Reading a nanobody interface on antitoxin VapB45

The target is VapB45, an antitoxin from Microcystis, and the sequence used here may be one domain of it.

Target sequence: MESRIHIHPDICNGRPVIAGTRIPVQTVMEFLGAGDSIEEVLEEYPSLNREDIYACMQFAARLMANHYEVRKIA

Starting nanobody (VHH): QLQLVESGGGLVQAGGSLRLSCTASGSANIMGWFRQGPGKEREFVAVIFVKSGATYYVDSVKGRFTISRDNAKNTLYLQMNSLKSEDTAVYYCAALRFGSEMSVYWGKGTRVTVSS

Here is the predicted structure of the unmutated complex.
């Protein structure tokens, strides 16, 4: 499966975004972290699907696995 | 700064069940379980977004493992059912805390051995 997460220096200052959008992965993580359900995130960002949200959650798991201090994604 | 203490590991027969616990000394935004089997790299098992309750699992454990939390006790759980020998590993609790910078914390692990 092609990556659903895109990183490019000209998009959101190189912050990870969902491919085909300018929506940062960190934005999705922050909505979920603030208590929004997946359904509520999809209502806010109708261009996303559940697989995009799962990719953000998987990205969060990979950040944790790398054992490094995570800086703001810029 | 954030301490995570796992418990509940042990020896269990294939097909059996085991529940792991992880008590956190403070709050976190995302918590999860990882595992490292013999001769393998550490792998993701499950994650929960603490406030929303949203969960995500690795495919190999879907339908068999359930991640959950008791918010009052600041305790993360992993209910492991239908255990297989491939589930033998040291299981680690991990937490991601949001702040001015995101911080990741790890427990020391609890050992699970699944015998045939």
């Amino acid at each position: 499966m092609e990556s659903r997460i895109h990183i490019h220096p000209d998009i959101c200052n190189g912050r990870p975004v969902i491919a085909g959008t300018r929506i940062p992965v960190q934005t999705v993580m922050e909505f979920l972290g603030a208590g929004d359900s997946i359904e509520e995130v999809l209502e806010e960002y109708p261009s996303l699907n559940r697989e995009d949200i799962y990719a953000c959650m998987q990205f969060a798991a990979r950040l944790m696995a790398n054992h490094y201090e995570v800086r703001k994604i810029a | 700064q954030l301490q995570l203490v796992e418990s509940g590991g042990g020896l269990v027969q294939a097909g059996g069940s085991l529940r792991l616990s992880c008590t956190a000394s403070g709050s976190a935004n995302i918590m999860g379980w990882f595992r490292q089997g013999p001769g393998k790299e550490r792998e993701f098992v499950a994650v929960i977004f603490v406030k929303s309750g949203a969960t995500y699992y690795v495919d190999s454990v879907k339908g068999r493992f359930t991640i959950s939390r008791d918010n009052a006790k600041n305790t993360l759980y992993l209910q492991m059912n239908s255990l297989k020998s491939e589930d033998t590993a040291v299981y680690y609790c991990a937490a991601l805390r949001f702040g001015s910078e995101m911080s990741v914390y790890w427990g020391k692990g609890t050992r699970v051995t699944v015998s045939s």

The site is mostly helical. One stretch of the target presents Gln26, Met29, Glu30, Leu32, Gly33 and Ala34, then loops through Gly35 to Ile38. Another runs from Tyr54 and Met57 through Ala61, Leu63 and Met64 to a loop containing His67. Numbering is sequential along each chain and follows no antibody scheme. Every verdict on binding comes from a prediction, and the structures too are computed rather than measured.

Each step changes the nanobody and compares the result with the parent, the best design so far.

Step 1. The change p.Leu96Val shortens a binder side chain that rests on target Met64. The variant scores below the parent and is dropped. It cannot be placed reliably on the target, so its contacts are unknown, but valine may lack the reach and shape to fill leucine's space.

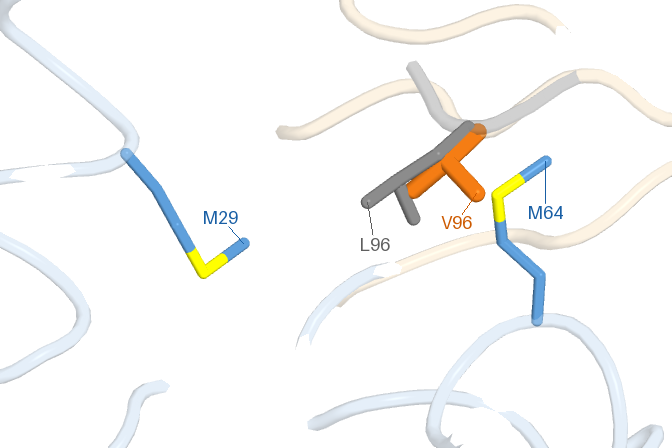
The change p.Leu96Val is laid onto the parent's pose, with the old side chain gray, the new one orange, and target Met29 and Met64 blue. The close-ups each come from a single predicted structure, whose polar contacts are dashed; a bond that most other predictions lack is treated as absent in the text.

Step 2. Binder Lys51 lies against target Gly33 and Ala34, and p.Lys51Ile replaces it with a branched hydrocarbon. This comes out behind in the prediction. No dependable complex emerges, though a flexible chain with a water-friendly tip plausibly suits these small target residues better.

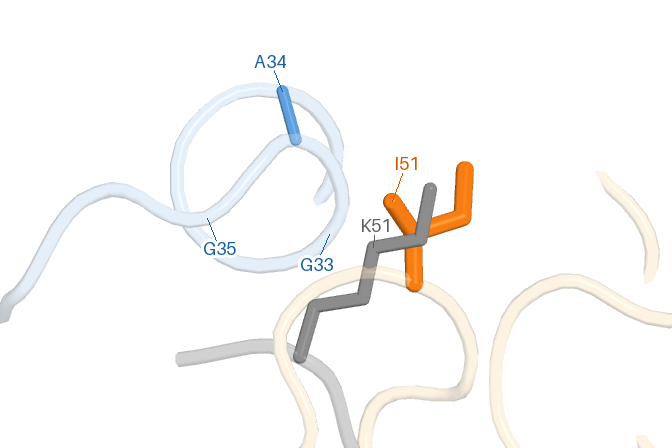
The change p.Lys51Ile is shown beside target Gly33, Ala34 and Gly35.

Step 3. Two changes arrive together, p.Ser52Thr and p.Glu101Asp. Binder Ser52 hydrogen-bonds to the backbone of target Leu32 and sits against Leu32 and Gly35, while binder Glu101 grazes target Arg71. The pair scores below the parent. Its placement is uncertain, and although threonine's extra methyl might crowd the target loop, neither change can be blamed separately.

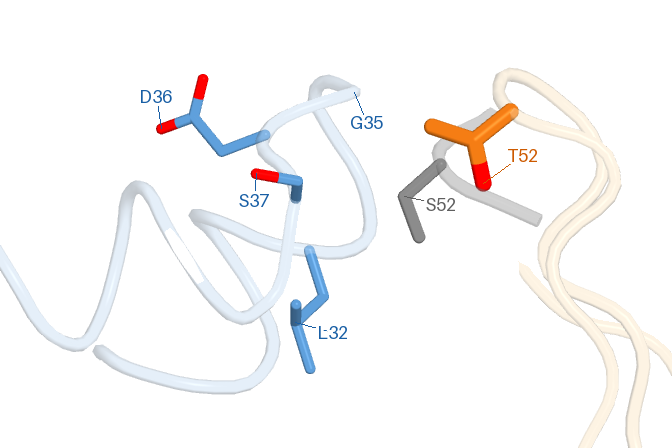
Target Leu32, Gly35, Asp36 and Ser37 are drawn around p.Ser52Thr.

Step 4. With p.Ser52Ala, the same serine loses the hydroxyl that bonds to target Leu32. The variant comes out ahead in the prediction and becomes the parent. Ala52 still nestles against target Leu32 and Gly35. A hydroxyl must shed water to enter an interface, and here its hydrogen bond may not have repaid that cost.

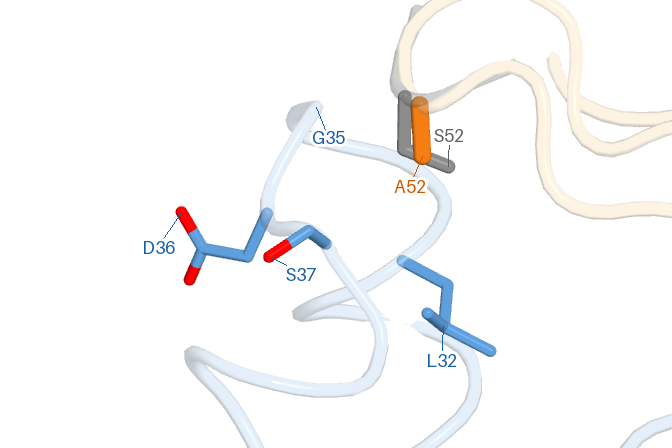
The change p.Ser52Ala appears with target Leu32, Gly35, Asp36 and Ser37.

Step 5. The ring of binder Phe49 presses on target Leu32 and Met57, and p.Phe49Asn exchanges it for a small amide. The result falls far behind the parent in the prediction, with no trustworthy docked structure. Asparagine probably covers less of this hydrophobic patch while bringing in polar atoms that need partners.

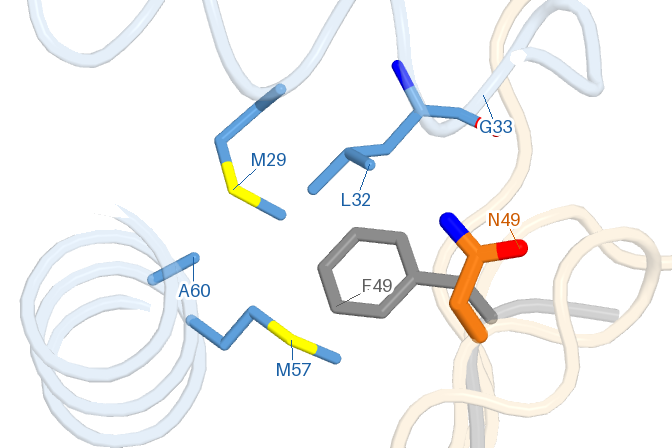
The change p.Phe49Asn is shown among target Met29, Leu32, Met57 and Ala60.

Step 6. The change p.Phe49Tyr keeps the ring that meets target Leu32 and Met57 and adds a hydroxyl. It scores far below the parent. The binding arrangement is unresolved, but the patch may have neither room nor a bonding partner for a polar tip.

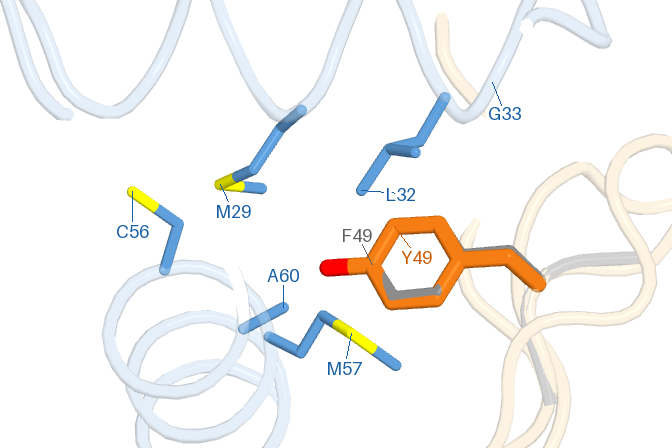
Target Met29, Leu32, Cys56, Met57 and Ala60 surround p.Phe49Tyr.

Step 7. Back at the binder leucine touching target Met64, p.Leu96Phe introduces an aromatic ring. The prediction puts it far behind the parent and gives no reliable placement. Both side chains are hydrophobic, so the likely difficulty is fitting a larger, flat group into leucine's space.

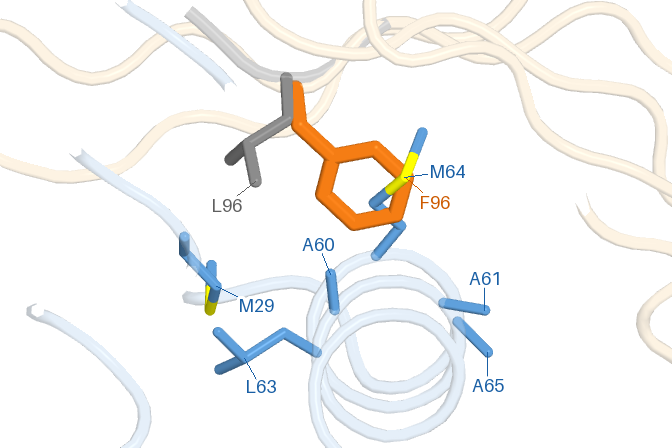
The change p.Leu96Phe is laid onto the parent's pose near target Met29, Ala60, Leu63 and Met64.

Step 8. In p.Phe49His, a smaller, polar ring replaces the one lying on target Leu32 and Met57. This scores below the parent, so Phe49 stays. Contacts cannot be assigned with confidence. The loss is milder than with asparagine or tyrosine, perhaps because histidine keeps a flat ring without adding length.

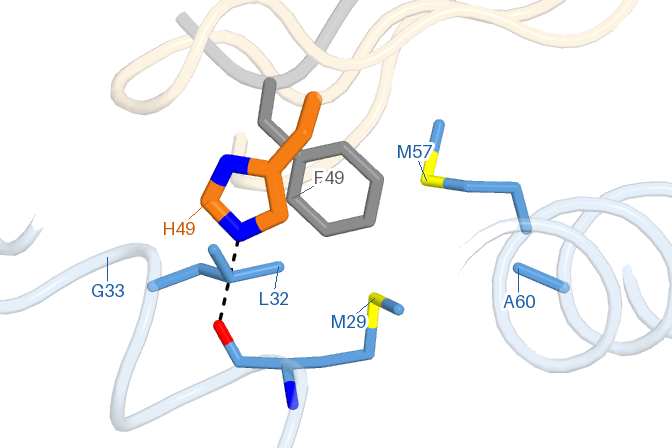
The change p.Phe49His is drawn with target Met29, Leu32, Met57 and Ala60.

Step 9. Binder Phe98 leans on target Met29, and p.Phe98Leu trades its ring for a smaller aliphatic group. Scoring above the parent, the variant is carried forward. Leu98 touches both Met29 and Glu30 of the target, which suggests that it settles more comfortably along this helix.

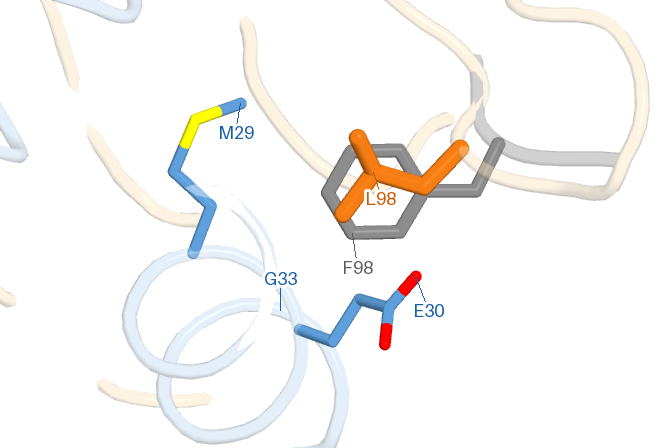
Target Met29, Glu30 and Gly33 are shown beside p.Phe98Leu.

Step 10. The change p.Met102Tyr puts a hydroxyl-bearing ring where the binder's methionine contacts target Gln26. It comes out ahead in the prediction and is kept. Tyr102 hydrogen-bonds to target Gln26 and Glu30 and lies against Gln26 and Leu63. The gain probably comes from pairing with polar groups that methionine serves poorly.

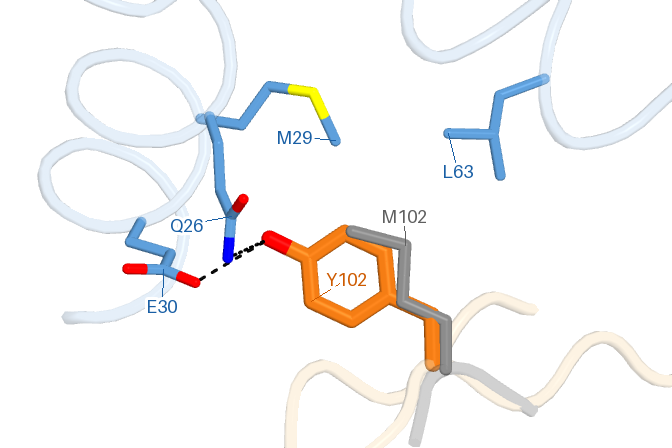
The change p.Met102Tyr appears with target Gln26, Met29, Glu30 and Leu63.

Step 11. Binder Leu96 now touches target Leu63 and Met64, and p.Leu96Ile moves its branch closer to the backbone. The variant scores far below the parent. Ile96 keeps only Met64, which binder Ile30 and Trp106 now also contact. Meanwhile binder Leu98 loses target Met29, and binder Tyr102 loses its bond to target Glu30. A different shape at the same size seems enough to unsettle neighboring contacts.

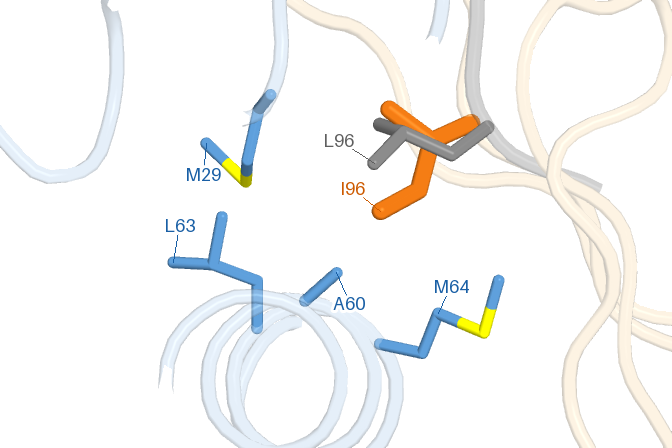
Target Met29, Ala60, Leu63 and Met64 are drawn around p.Leu96Ile.

Step 12. Binder Tyr56 spans target Tyr54, Met57 and Gln58, and p.Tyr56His gives it a smaller ring. In the prediction this lands behind the parent. His56 retains Tyr54 and Met57 but loses Gln58, while binder Trp106 picks up target Ala65. Reduced coverage of the helix is a plausible cause.

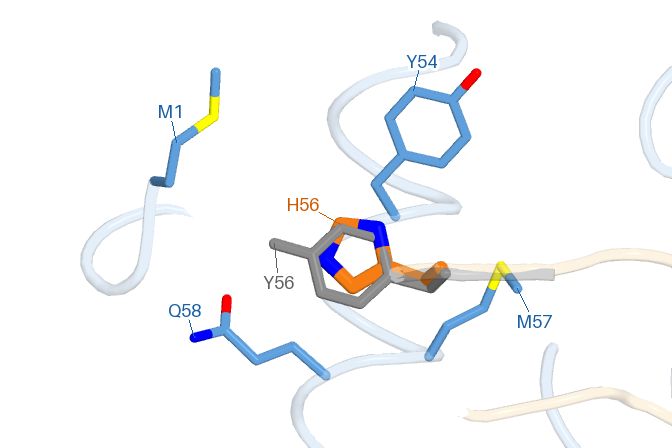
The change p.Tyr56His is shown with target Tyr54, Met57 and Gln58.

Step 13. The change p.Ser100Glu adds a negative charge at a binder position with no consistent target contact. It scores about level with the parent and is not adopted. Glu100 only brushes target Lys72, and such a glancing encounter between opposite charges probably offers little in water.

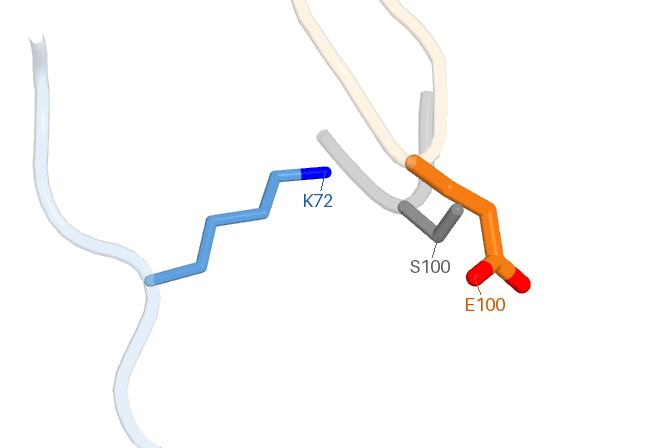
Target Lys72 is drawn beside p.Ser100Glu.

Step 14. This step combines p.Ile30Val and p.Tyr102Asn. Binder Ile30 skims target Ala60 and Met64, while binder Tyr102 bonds to target Gln26 and Glu30 and rests on Gln26 and Leu63. The pair comes out ahead in the prediction, and both changes enter the parent. Val30 grazes Met64, Asn102 keeps the Gln26 bond and the Leu63 contact, and binder Val47 gains target Ala61. The Glu30 bond thus appears dispensable, although the credit cannot be divided between the two changes.

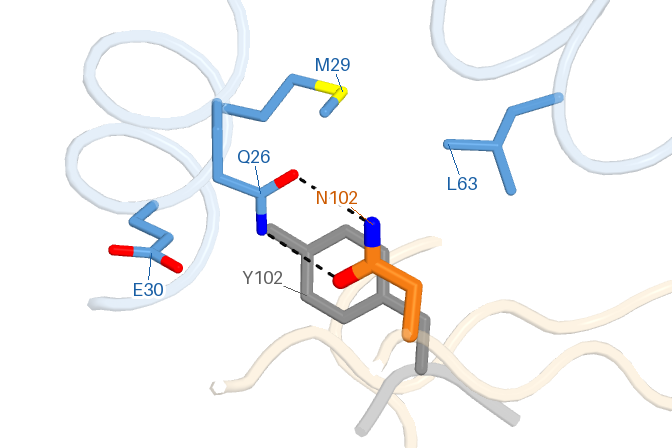
The change p.Tyr102Asn appears among target Gln26, Met29, Glu30 and Leu63.

Step 15. Binder Gly99 lies just within reach of target Gln26 and Glu30, and p.Gly99Tyr gives it a large side chain. The variant scores below the parent. Tyr99 makes only faint contact with those residues and target Gly33, and binder Val47 loses target Ala61. The binder loop may need glycine's flexibility more than added bulk.

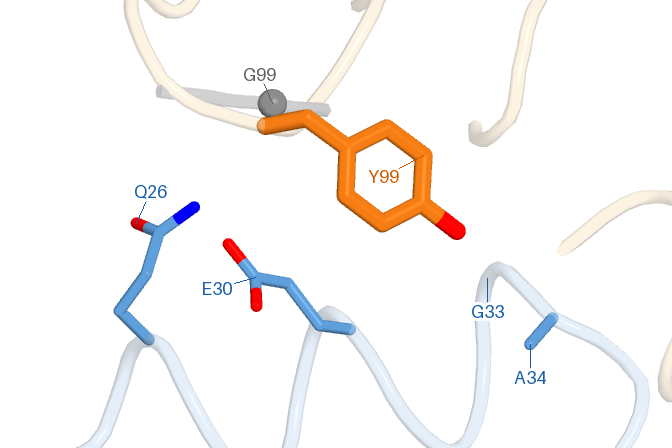
Target Gln26, Glu30, Gly33 and Ala34 are shown with p.Gly99Tyr.

Step 16. The change p.Asn102Gly removes the side chain that bonds to target Gln26 and touches Leu63. It falls behind the parent in the prediction. Gly102 loses both contacts and merely skims target Val70, while binder Val47 and Leu98 lose target Ala61 and Glu30, respectively. Asparagine may therefore help seat the surrounding interface.

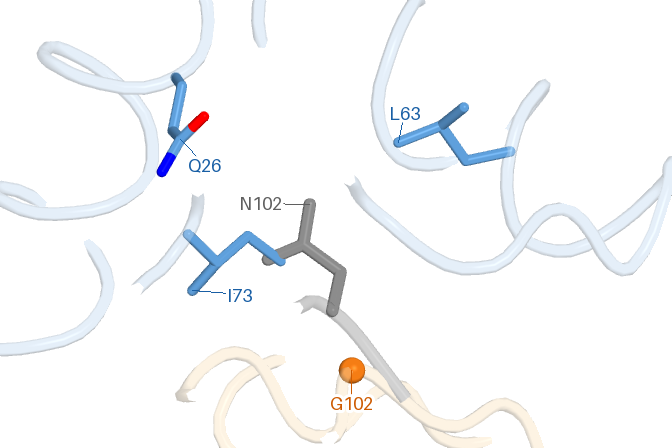
The change p.Asn102Gly is drawn with target Gln26, Leu63 and Ile73.

Step 17. The change p.Phe49Tyr returns in the present parent, whose Phe49 contacts target Met29, Leu32 and Met57. It scores far below that parent. This time the contacts can be read: Tyr49 keeps Leu32 and Met57 but loses Met29, and binder Val47 parts from target Ala61. This fits the idea that making room for the hydroxyl disturbs the ring's seating.

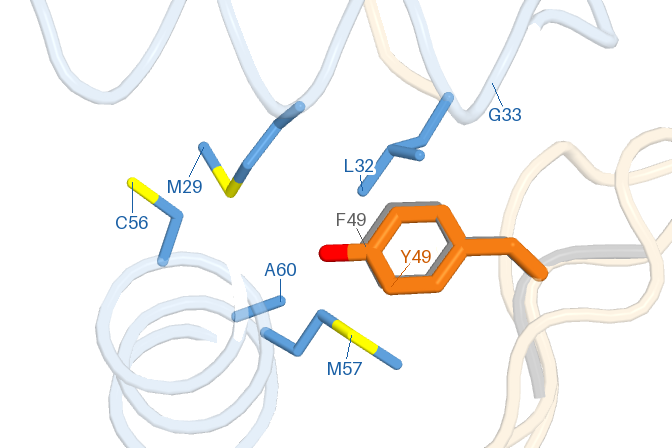
The change p.Phe49Tyr is shown among target Met29, Leu32, Cys56, Met57 and Ala60.

Step 18. With p.Asn102Met, the original methionine replaces the amide that bonds to target Gln26 and meets Leu63. The variant comes out behind in the prediction, so Asn102 stays. Met102 touches both target residues but makes no hydrogen bond. Since tyrosine and asparagine both bond to Gln26, whereas methionine and glycine do not, that bond is the likeliest explanation for the preferences here.

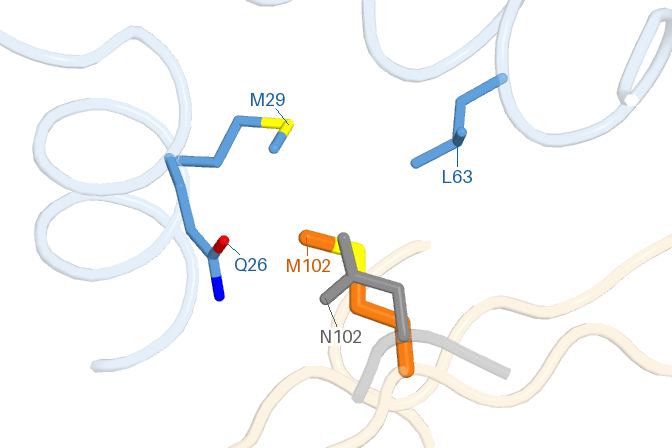
Target Gln26, Met29 and Leu63 appear beside p.Asn102Met.

The best design overall is the one from step 14, which carries p.Ile30Val, p.Ser52Ala, p.Phe98Leu and p.Met102Asn relative to the start. It scores far above the starting nanobody, and its interface is predicted with confidence.

Final sequence: QLQLVESGGGLVQAGGSLRLSCTASGSANVMGWFRQGPGKEREFVAVIFVKAGATYYVDSVKGRFTISRDNAKNTLYLQMNSLKSEDTAVYYCAALRLGSENSVYWGKGTRVTVSS

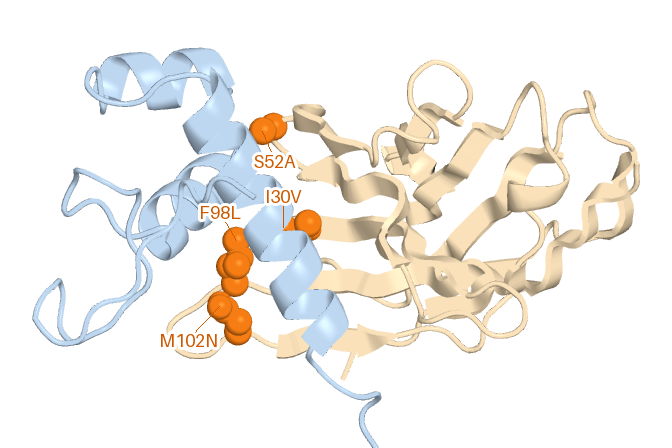
The whole final complex shows the target in pale blue and the binder in pale orange, with side chains that differ from the start as orange spheres.

Against this target, the predictions favor a closely fitted hydrophobic center. Binder position 49 does best with phenylalanine against target Met29, Leu32 and Met57, and position 96 with leucine against target Ala60 and Met64. Binder Tyr56 extends the coverage across target Tyr54, Met57 and Gln58. Binder Phe34, Phe44, Val47, Val104 and Trp106 complete the modelled contacts around target Ala61 and Met64, though none was varied.

Around that center, the predictions favor alanine at binder position 52 beside target Leu32 and Gly35, leucine at 98 along target Met29 and Glu30, and a side chain at 102, such as asparagine, that can hydrogen-bond to target Gln26. They also favor keeping binder Lys51 and Gly99 over the replacements tried, and show no gain from a negative charge at 100. Above all, they count against polar replacements at 49 and against shortening, enlarging or rebranching the leucine at 96.